# Changing a minibinder against a SUI1 domain-containing protein

The target is a SUI1 domain-containing protein from Chlamydiota.

Target sequence: MPFTIEGQWVPSKPTSSKPSKGVKIRLVKRGKNILTAILNLNMPSNELIHLASHLKKKLGCGGAIKDADIEIQGDNVSKVRKILEEYGIKSS

Starting binder sequence: MSQKELVEKLSKRDFIIWAAKEILKNGGKYDVVHSKYFEAFMAYNKKYGEQYQETRKAVIKAAKELA

Computed backbone of the complex, before any changes:
């Protein structure tokens, strides 16, 4: 059978029902540079690529994916939080 | 039809069913369909105030029920 829904099941978190680590948006200082880091997204790589591309376009600045997180140039915590909320992603 | 028009023209329920049918056409692969229709899923979540993971669960459940 070439078709199976089970074959594309994305792993759930160990504590799938209650307290889970939420998405966090933090400033990260790297030398003189400030980055906005988006942590705990828990997304497959292709969805991360699309989200990062969307954020870079909306903010007009550079960014990258690092270890399943997204890093955006500059102090963009408030703007990133707003964009993620439009996407249905609460953050703290 | 544009991805925004999908969300504008389909009811909440019909969007879930449409997405589930797309998953079945694409080998049961949610992430393939989500990436293909990224803007539609974003617009859906914004319109109905839905959480990303809840929409994902609903679409996958509907696909299993249709299969």
């Amino acid at each position: 059978m070439p078709f199976t829904i089970e074959g594309q099941w994305v792993p759930s978190k160990p504590t799938s029902s209650k307290p889970s680590k939420g998405v966090k948006i933090r400033l990260v200082k790297r030398g003189k540079n400030i980055l906005t880091a988006i942590l705990n997204l828990n997304m497959p790589s292709n969805e991360l690529i699309h989200l990062a591309s969307h954020l870079k376009k909306k903010l007009g600045c550079g960014g990258a994916i690092k270890d399943a997180d997204i890093e955006i140039q500059g102090d963009n915590v408030s703007k990133v939080r707003k964009i993620l909320e439009e996407y249905g992603i609460k953050s703290s | 039809m544009s991805q925004k028009e999908l969300v504008e023209k389909l009811s909440k329920r019909d969007f879930i069913i449409w997405a589930a049918k797309e998953i079945l056409k694409n080998g049961g692969k949610y992430d393939v369909v989500h990436s293909k229709y990224f803007e539609a899923f974003m617009a859906y979540n914004k319109k109905y105030g839905e959480q990303y993971q809840e929409t994902r669960k609903a679409v996958i459940k509907a696909a299993k029920e249709l299969a």

All structures and binding effects described here come from computation, not from measurement.

## Binder helices 3 and 5 and the C-terminus

Q: The starting binder has no reliably placed complex, so its Asp31 has no assignable contacts. Is the Asp31 to Gln mutant predicted to lose affinity?

A: No, predicted affinity is about the same. Removing this charge leaves the placement uncertain, and the starting sequence remains the working design.

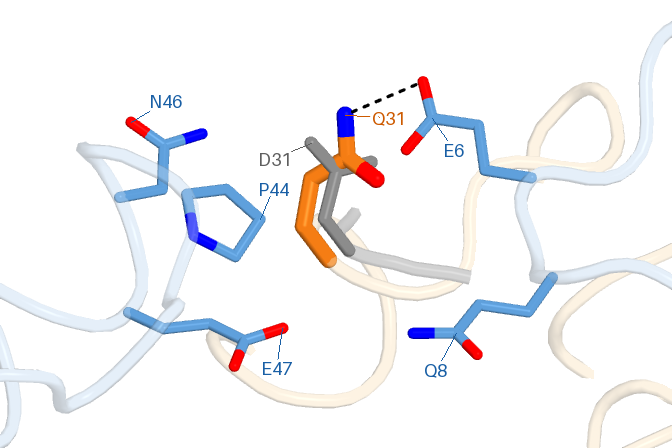
Asp31 to Gln, with the old side chain gray, the new one orange, and target residues including Pro44, Asn46 and Glu47 blue. Each close-up shows one of several predicted models, with close polar atoms joined by dashes; the description keeps to bonds found in a majority of the models.

Q: Binder Gln53, in helix 5, also has no assignable contacts. Does Gln53 to Tyr strengthen the modelled hold on the target?

A: Yes, it strengthens predicted binding, and the change is kept. A defined pose appears, with Tyr53 against target Val23 and hydrogen bonded to the backbone of target Leu41. A broad ring with a polar tip probably provides an anchor.

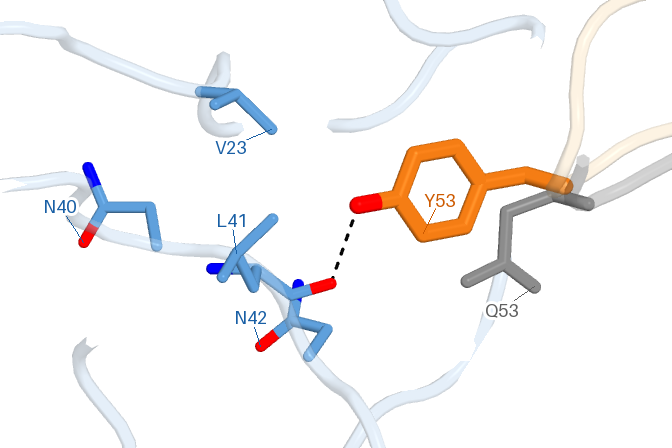
Gln53 to Tyr beside target Val23, Asn40, Leu41 and Asn42.

Q: Assume Ala67 to Ser is introduced at the binder's C-terminus, which has no lasting target contact. Is binding predicted to drop?

A: No, it is predicted to rise, and Ser67 is kept. The serine makes no lasting contact either, so no direct interaction explains the gain. The binder shifts: its Tyr53 reaches target Pro19 and its Arg56 forms a salt bridge with target Glu47, while its Asp31 and His34 lose contacts.

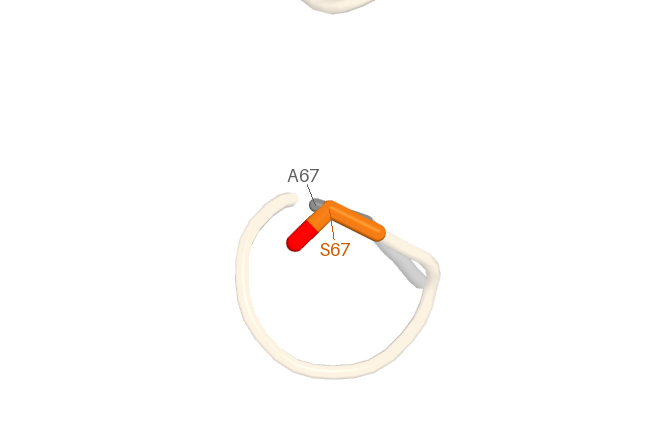
Ala67 to Ser, with no target residue near enough to draw.

## Binder helices 4 and 5 and the loop between them

Q: Binder Met42 rests on target Glu86, and binder Arg56 pairs with target Glu47. Binder Tyr53 touches target Ser17, Lys18, Pro19, Leu41, Met43 and Ile89. Would Met42 to Asn, Tyr53 to Pro and Arg56 to Glu together help or hurt predicted binding?

A: Hurt, severely. No reliable pose remains, and the mutant is dropped. Lost packing and repulsion from target Glu47 are plausible causes, but this mutant cannot separate them.

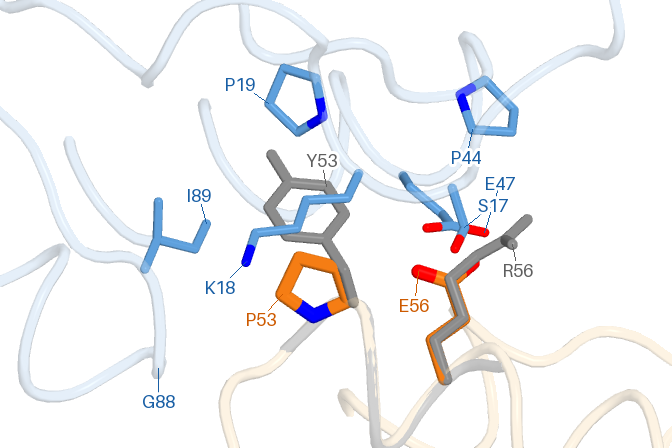
Tyr53 to Pro and Arg56 to Glu, overlaid on the earlier pose near target Lys18, Pro19 and Glu47.

Q: Binder Tyr53 supplies both that broad packing and the hydrogen bond to target Leu41. Is Tyr53 to Pro alone expected to cost affinity?

A: Yes, predicted affinity is lost, though less than in the triple mutant, and Tyr53 stays. In a shifted pose, proline only grazes target Gly88, which binder Gln51 now touches. Proline likely lacks the reach to replace the aromatic ring.

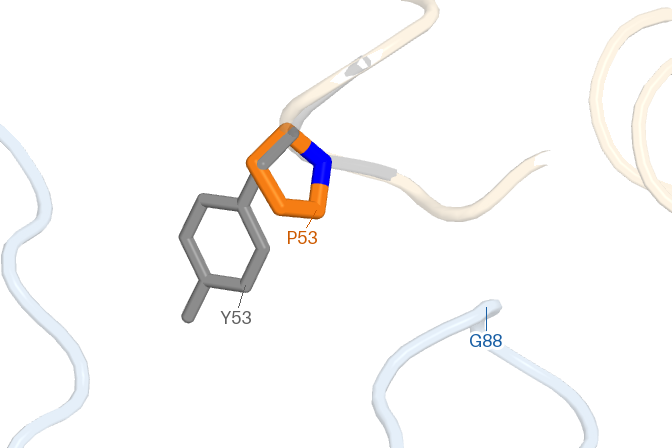
Tyr53 to Pro near target Gly88.

Q: Binder Gln51, in the loop before helix 5, lies against target Lys90. Does Gln51 to Glu strengthen predicted binding?

A: Yes, the modelled hold is stronger, and Glu51 joins the working design. It retains the packing and adds salt bridges to target Lys18 and Lys90. The two side chains are similar in size, so the negative charge probably accounts for the gain.

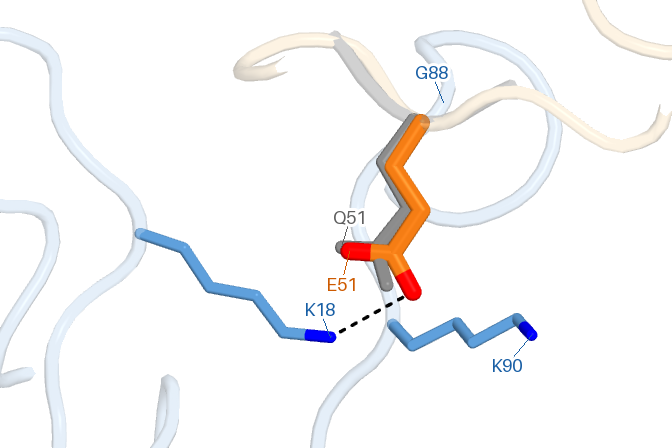
Gln51 to Glu with target Lys18, Gly88 and Lys90.

## Around the target's N-terminal stretch

Q: Binder Tyr30, in helix 3, brushes target Glu47. Suppose Tyr30 to Gln is introduced. Is binding predicted to drop?

A: No, it is predicted to rise, and Gln30 is kept. It packs and hydrogen bonds with target Thr15. The pose adjusts, bringing binder Ile23 and Leu24 onto target Trp9, while binder Asp31 trades target Asn46 and Glu47 for Pro44. The benefit may come from this wider rearrangement as well as the new bond.

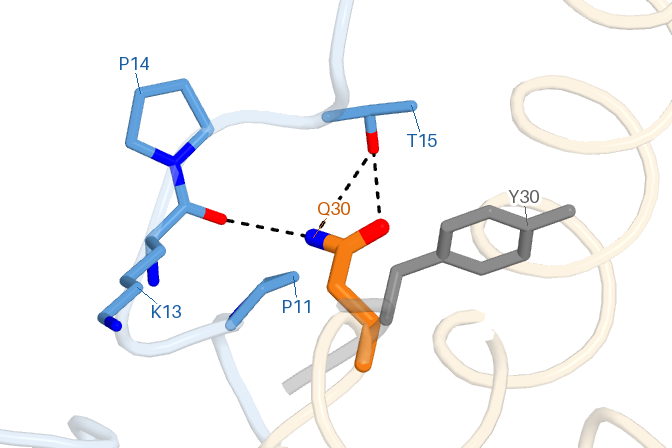
Tyr30 to Gln beside target Pro11, Lys13, Pro14 and Thr15.

Q: Binder Lys29 sits in a loop and grazes target Ser12. Would Lys29 to Tyr help or hurt the modelled interaction?

A: Hurt, by a large margin, so Lys29 stays. Tyrosine finds no stable partner. The binder shifts, gaining contacts with target Glu47 and His50 but losing packing on target Trp9 and Thr15, apparently a poor exchange.

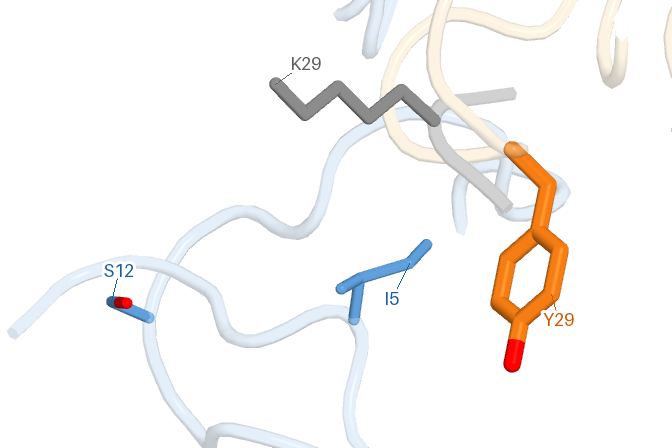
Lys29 to Tyr near target Ile5 and Ser12.

Q: Binder Ile60, in helix 5, leans on target Trp9. Is the Ile60 to Trp mutant predicted to lose affinity?

A: No, predicted affinity is preserved, and the working design is unchanged. The larger ring lies on target Pro11 and Thr15. Binder Asp31 regains target Asn46 and Glu47, while binder Ile23 leaves target Trp9, so gains and losses may cancel.

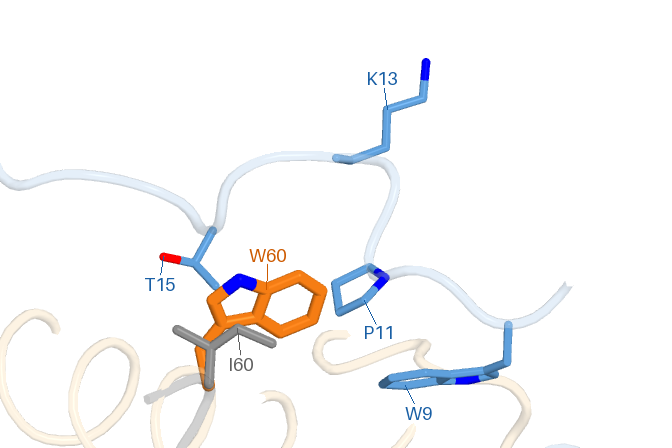
Ile60 to Trp among target Trp9, Pro11, Lys13 and Thr15.

Q: Binder Lys21, in helix 2, has no persistent target contact. Does Lys21 to Arg strengthen the computed hold?

A: No, predicted binding stays roughly where it was, and Lys21 is retained. Arginine also has no persistent contact, although a few interactions change elsewhere. Keeping the same charge away from the interface probably matters little.

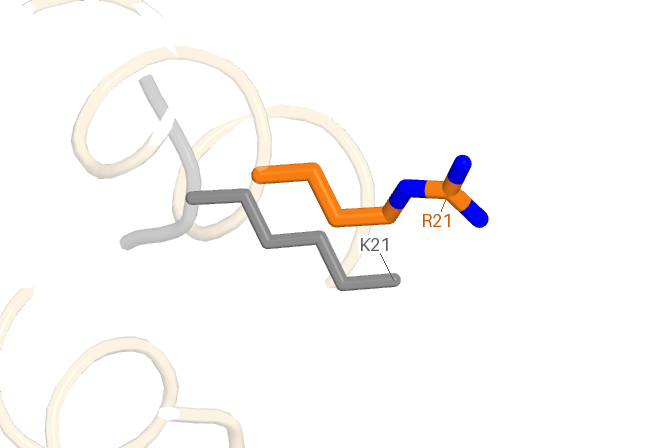
Lys21 to Arg, with no target residue within drawing distance.

Q: Binder Ile23 and Ile60 both rest on target Trp9, and binder loop residue Gly27 skims target Pro2 and Trp9. Assume Ile23 to Val, Gly27 to Asn and Ile60 to Trp are combined. Is binding predicted to drop?

A: No, it is predicted to rise, and all three are kept. Binder Val23 has no lasting contact, Asn27 skims target Ile5 and Trp9, and Trp60 covers target Pro11 and Ser12. Binder Asp31 regains its hydrogen bond to target Asn46, while Gln30 loses its packing on target Thr15. Since Trp60 alone was neutral, the gain seems to need at least one companion change.

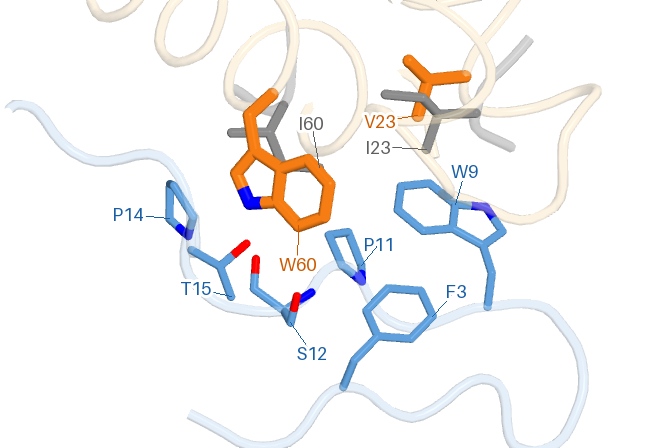
Ile60 to Trp and Ile23 to Val near target Trp9, Pro11 and Ser12.

Q: With binder Trp60 now on target Pro11 and Ser12, would Trp60 to Ile help or hurt predicted binding?

A: Hurt, so Trp60 stays. Isoleucine returns to target Trp9. Aromatic packing against proline may explain the preference for tryptophan, but it depends on context: the advantage appears with binder Val23 and Asn27, and not with Ile23 and Gly27.

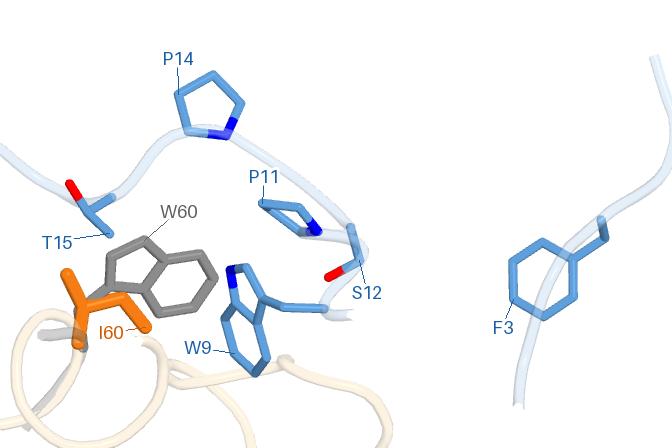
Trp60 to Ile near target Trp9, Pro11 and Ser12.

## The target's helices and neighbouring loops

Q: Binder Tyr53 lies along target Ser16 through Pro19 and hydrogen bonds to the backbone of target Leu41. Is the Tyr53 to Thr mutant expected to lose affinity?

A: Yes, much of the predicted affinity is lost, and Tyr53 stays. Threonine makes no stable contact, and the pose shifts, pulling binder Asp31 off target Asn46 and Glu47. Like proline, it seems too short for this site, despite having a hydroxyl.

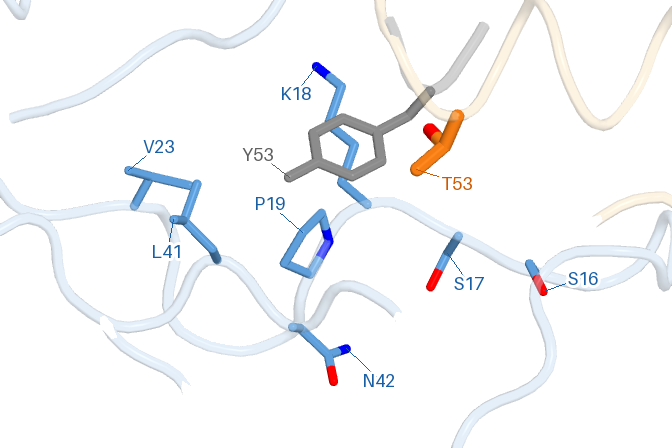
Tyr53 to Thr with target Ser16 through Pro19 and Leu41.

Q: Binder Ser35 touches target His50 and hydrogen bonds to the backbone of target Asn46. Binder Asn45 bonds to the backbone of target Tyr87, and binder Glu50 grazes target Gly88. Do Ser35 to Lys, Asn45 to Asp and Glu50 to Lys strengthen the modelled hold?

A: No, predicted binding gets far weaker, and none is kept. The binder can no longer be placed reliably. Disrupting the bonds to the target backbone could be responsible, though the individual effects are unresolved here.

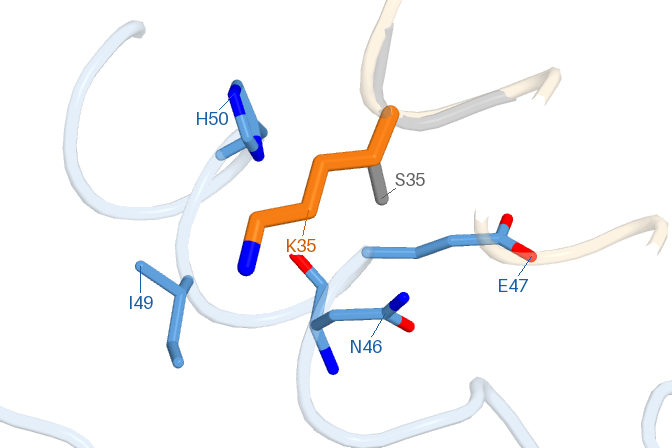
Ser35 to Lys, overlaid on the earlier pose by target Asn46, Glu47, Ile49 and His50.

Q: Binder Asp31 sits against target Pro44, Asn46 and Glu47, hydrogen bonding to Asn46. If Asp31 to Lys is introduced, is binding predicted to drop?

A: Yes, it is predicted to drop sharply, so Asp31 stays. Lysine retains only target Pro44, and binder Ser35 switches its hydrogen bond from target Asn46 to His50. A positive charge near target Glu47 might look attractive, but a short hydrogen bond acceptor apparently fits better. The earlier neutral result for glutamine came before there was a defined pose to disturb.

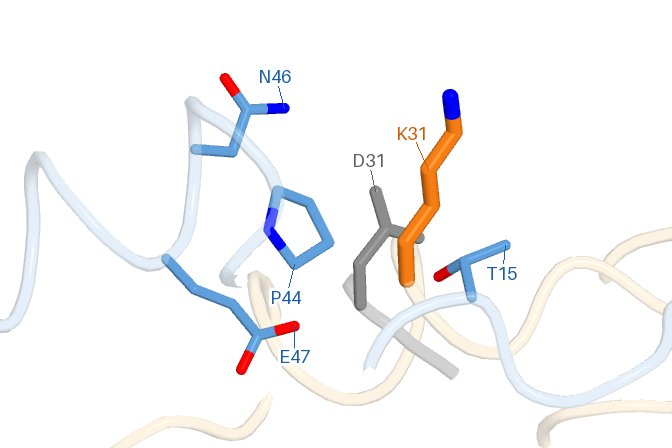
Asp31 to Lys with target Thr15, Pro44, Asn46 and Glu47.

Q: Binder Asn27 skims target Ile5 and Trp9, and binder Asn45 bonds to target Tyr87. Binder Tyr52 nestles against target Met43, Tyr87 and Ile89, with hydrogen bonds to target Glu47 and, backbone to backbone, Gly88. Would Asn27 to Asp, Asn45 to Met and Tyr52 to Met help or hurt the predicted interaction?

A: Hurt, greatly. The placement becomes uncertain and the mutant is dropped. Losing the well-connected Tyr52 is one possible cause, but the other changes may contribute.

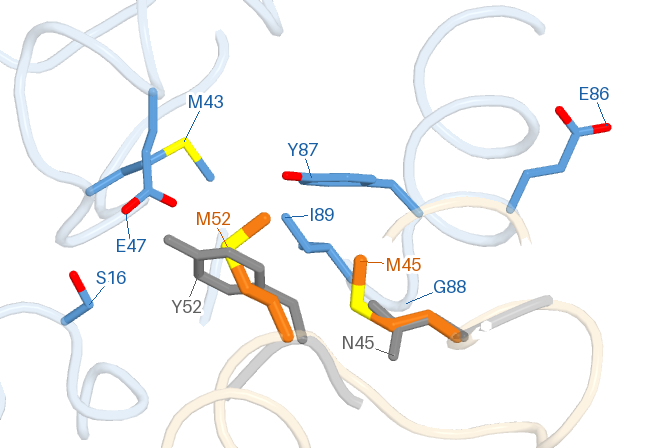
Tyr52 to Met and Asn45 to Met, overlaid on the earlier pose near target Met43, Glu47, Tyr87 and Ile89.

Q: Binder Asn45, in helix 4, hydrogen bonds to the backbone of target Tyr87. Is Asn45 to Asp alone predicted to cost affinity?

A: Yes, the predicted loss is large, and Asn45 stays. Aspartate holds no lasting contact, and the shifted binder also loses Asp31's contacts with target Asn46 and Glu47. Asparagine probably donates a hydrogen bond to a backbone carbonyl, which neither aspartate nor methionine can do with its side chain.

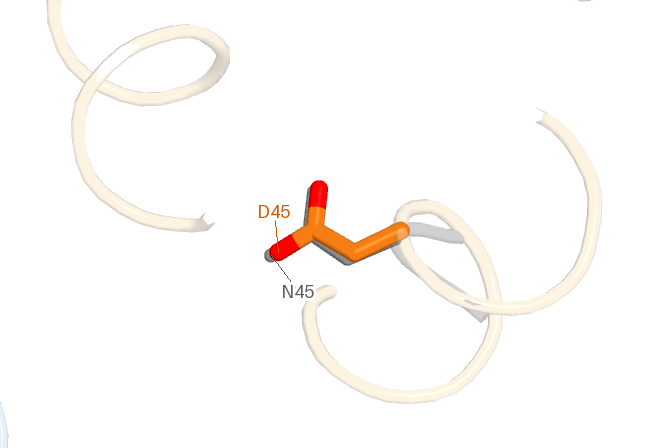
Asn45 to Asp, with the earlier binder overlaid on the mutant's pose.

Q: Binder Gln30 brushes target Glu47, binder Ser35 engages target Asn46 and His50, and binder Phe38 lies against target His50, Leu51, His54 and Tyr87. Do Gln30 to Arg, Ser35 to Asp and Phe38 to Tyr strengthen the computed hold?

A: No, predicted binding gets much weaker, with no dependable pose, and the working design stands. A charge at position 35 or a buried hydroxyl at 38 may fit poorly, but no change is isolated.

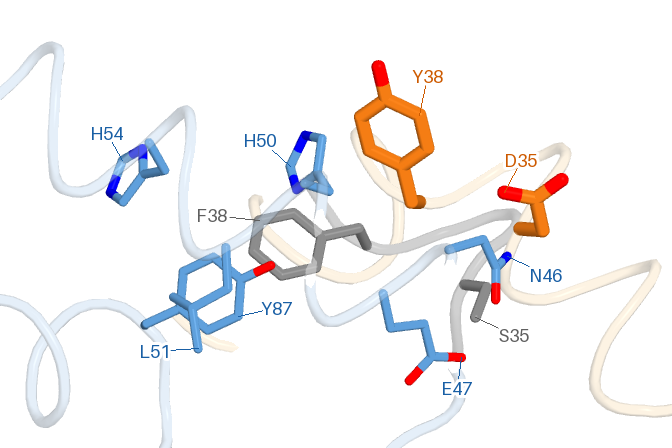
Phe38 to Tyr and Ser35 to Asp near target Asn46, His50, Leu51, His54 and Tyr87.

## The whole interface

The best design carries Ile23 to Val, Gly27 to Asn, Tyr30 to Gln, Gln51 to Glu, Gln53 to Tyr, Ile60 to Trp and Ala67 to Ser. It has a confidently modelled interface and is predicted to bind far better than the start.

Its sequence: MSQKELVEKLSKRDFIIWAAKEVLKNNGKQDVVHSKYFEAFMAYNKKYGEEYYETRKAVWKAAKELS

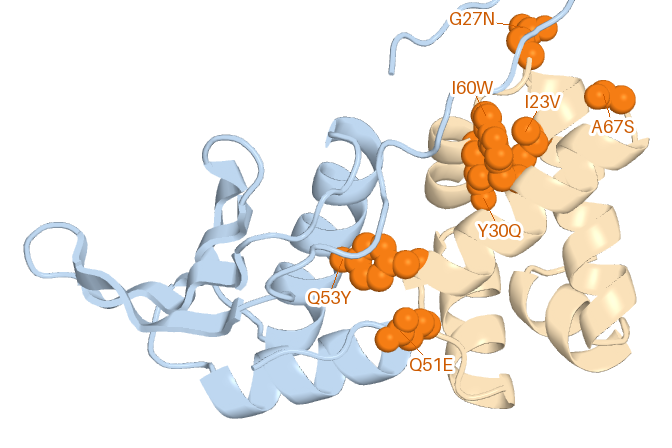
The final complex, with the target pale blue, the binder pale orange and side chains that differ from the start as orange spheres.

The predictions favor a binder that combines aromatic packing with precisely placed polar groups. Single changes support tyrosine at binder position 53, along target Ser16 through Pro19, and an acid at 51, near target Lys18. They also support aspartate at 31 beside target Asn46, and asparagine at 45 for the backbone of target Tyr87. Tryptophan at 60, over target Pro11, is favored alongside binder Val23 and Asn27. Binder Gln30 and Ser67 each help when introduced, possibly by adjusting the pose.

Other preferences rest on modelled contacts and combined changes. Binder Phe38, Met42 and Tyr52 pack around target Tyr87, and the small Ser35 bonds to the backbone of target Asn46. Binder Lys46 and Arg56 pair with target Glu86 and Glu47 respectively, while binder Leu24, Ala63 and Ser67 meet target Trp9.

The predictions disfavor short side chains at binder position 53, lysine at 31, aspartate at 45 and tyrosine at 29. Charged residues at 35 also look risky, although they appear only together with other changes.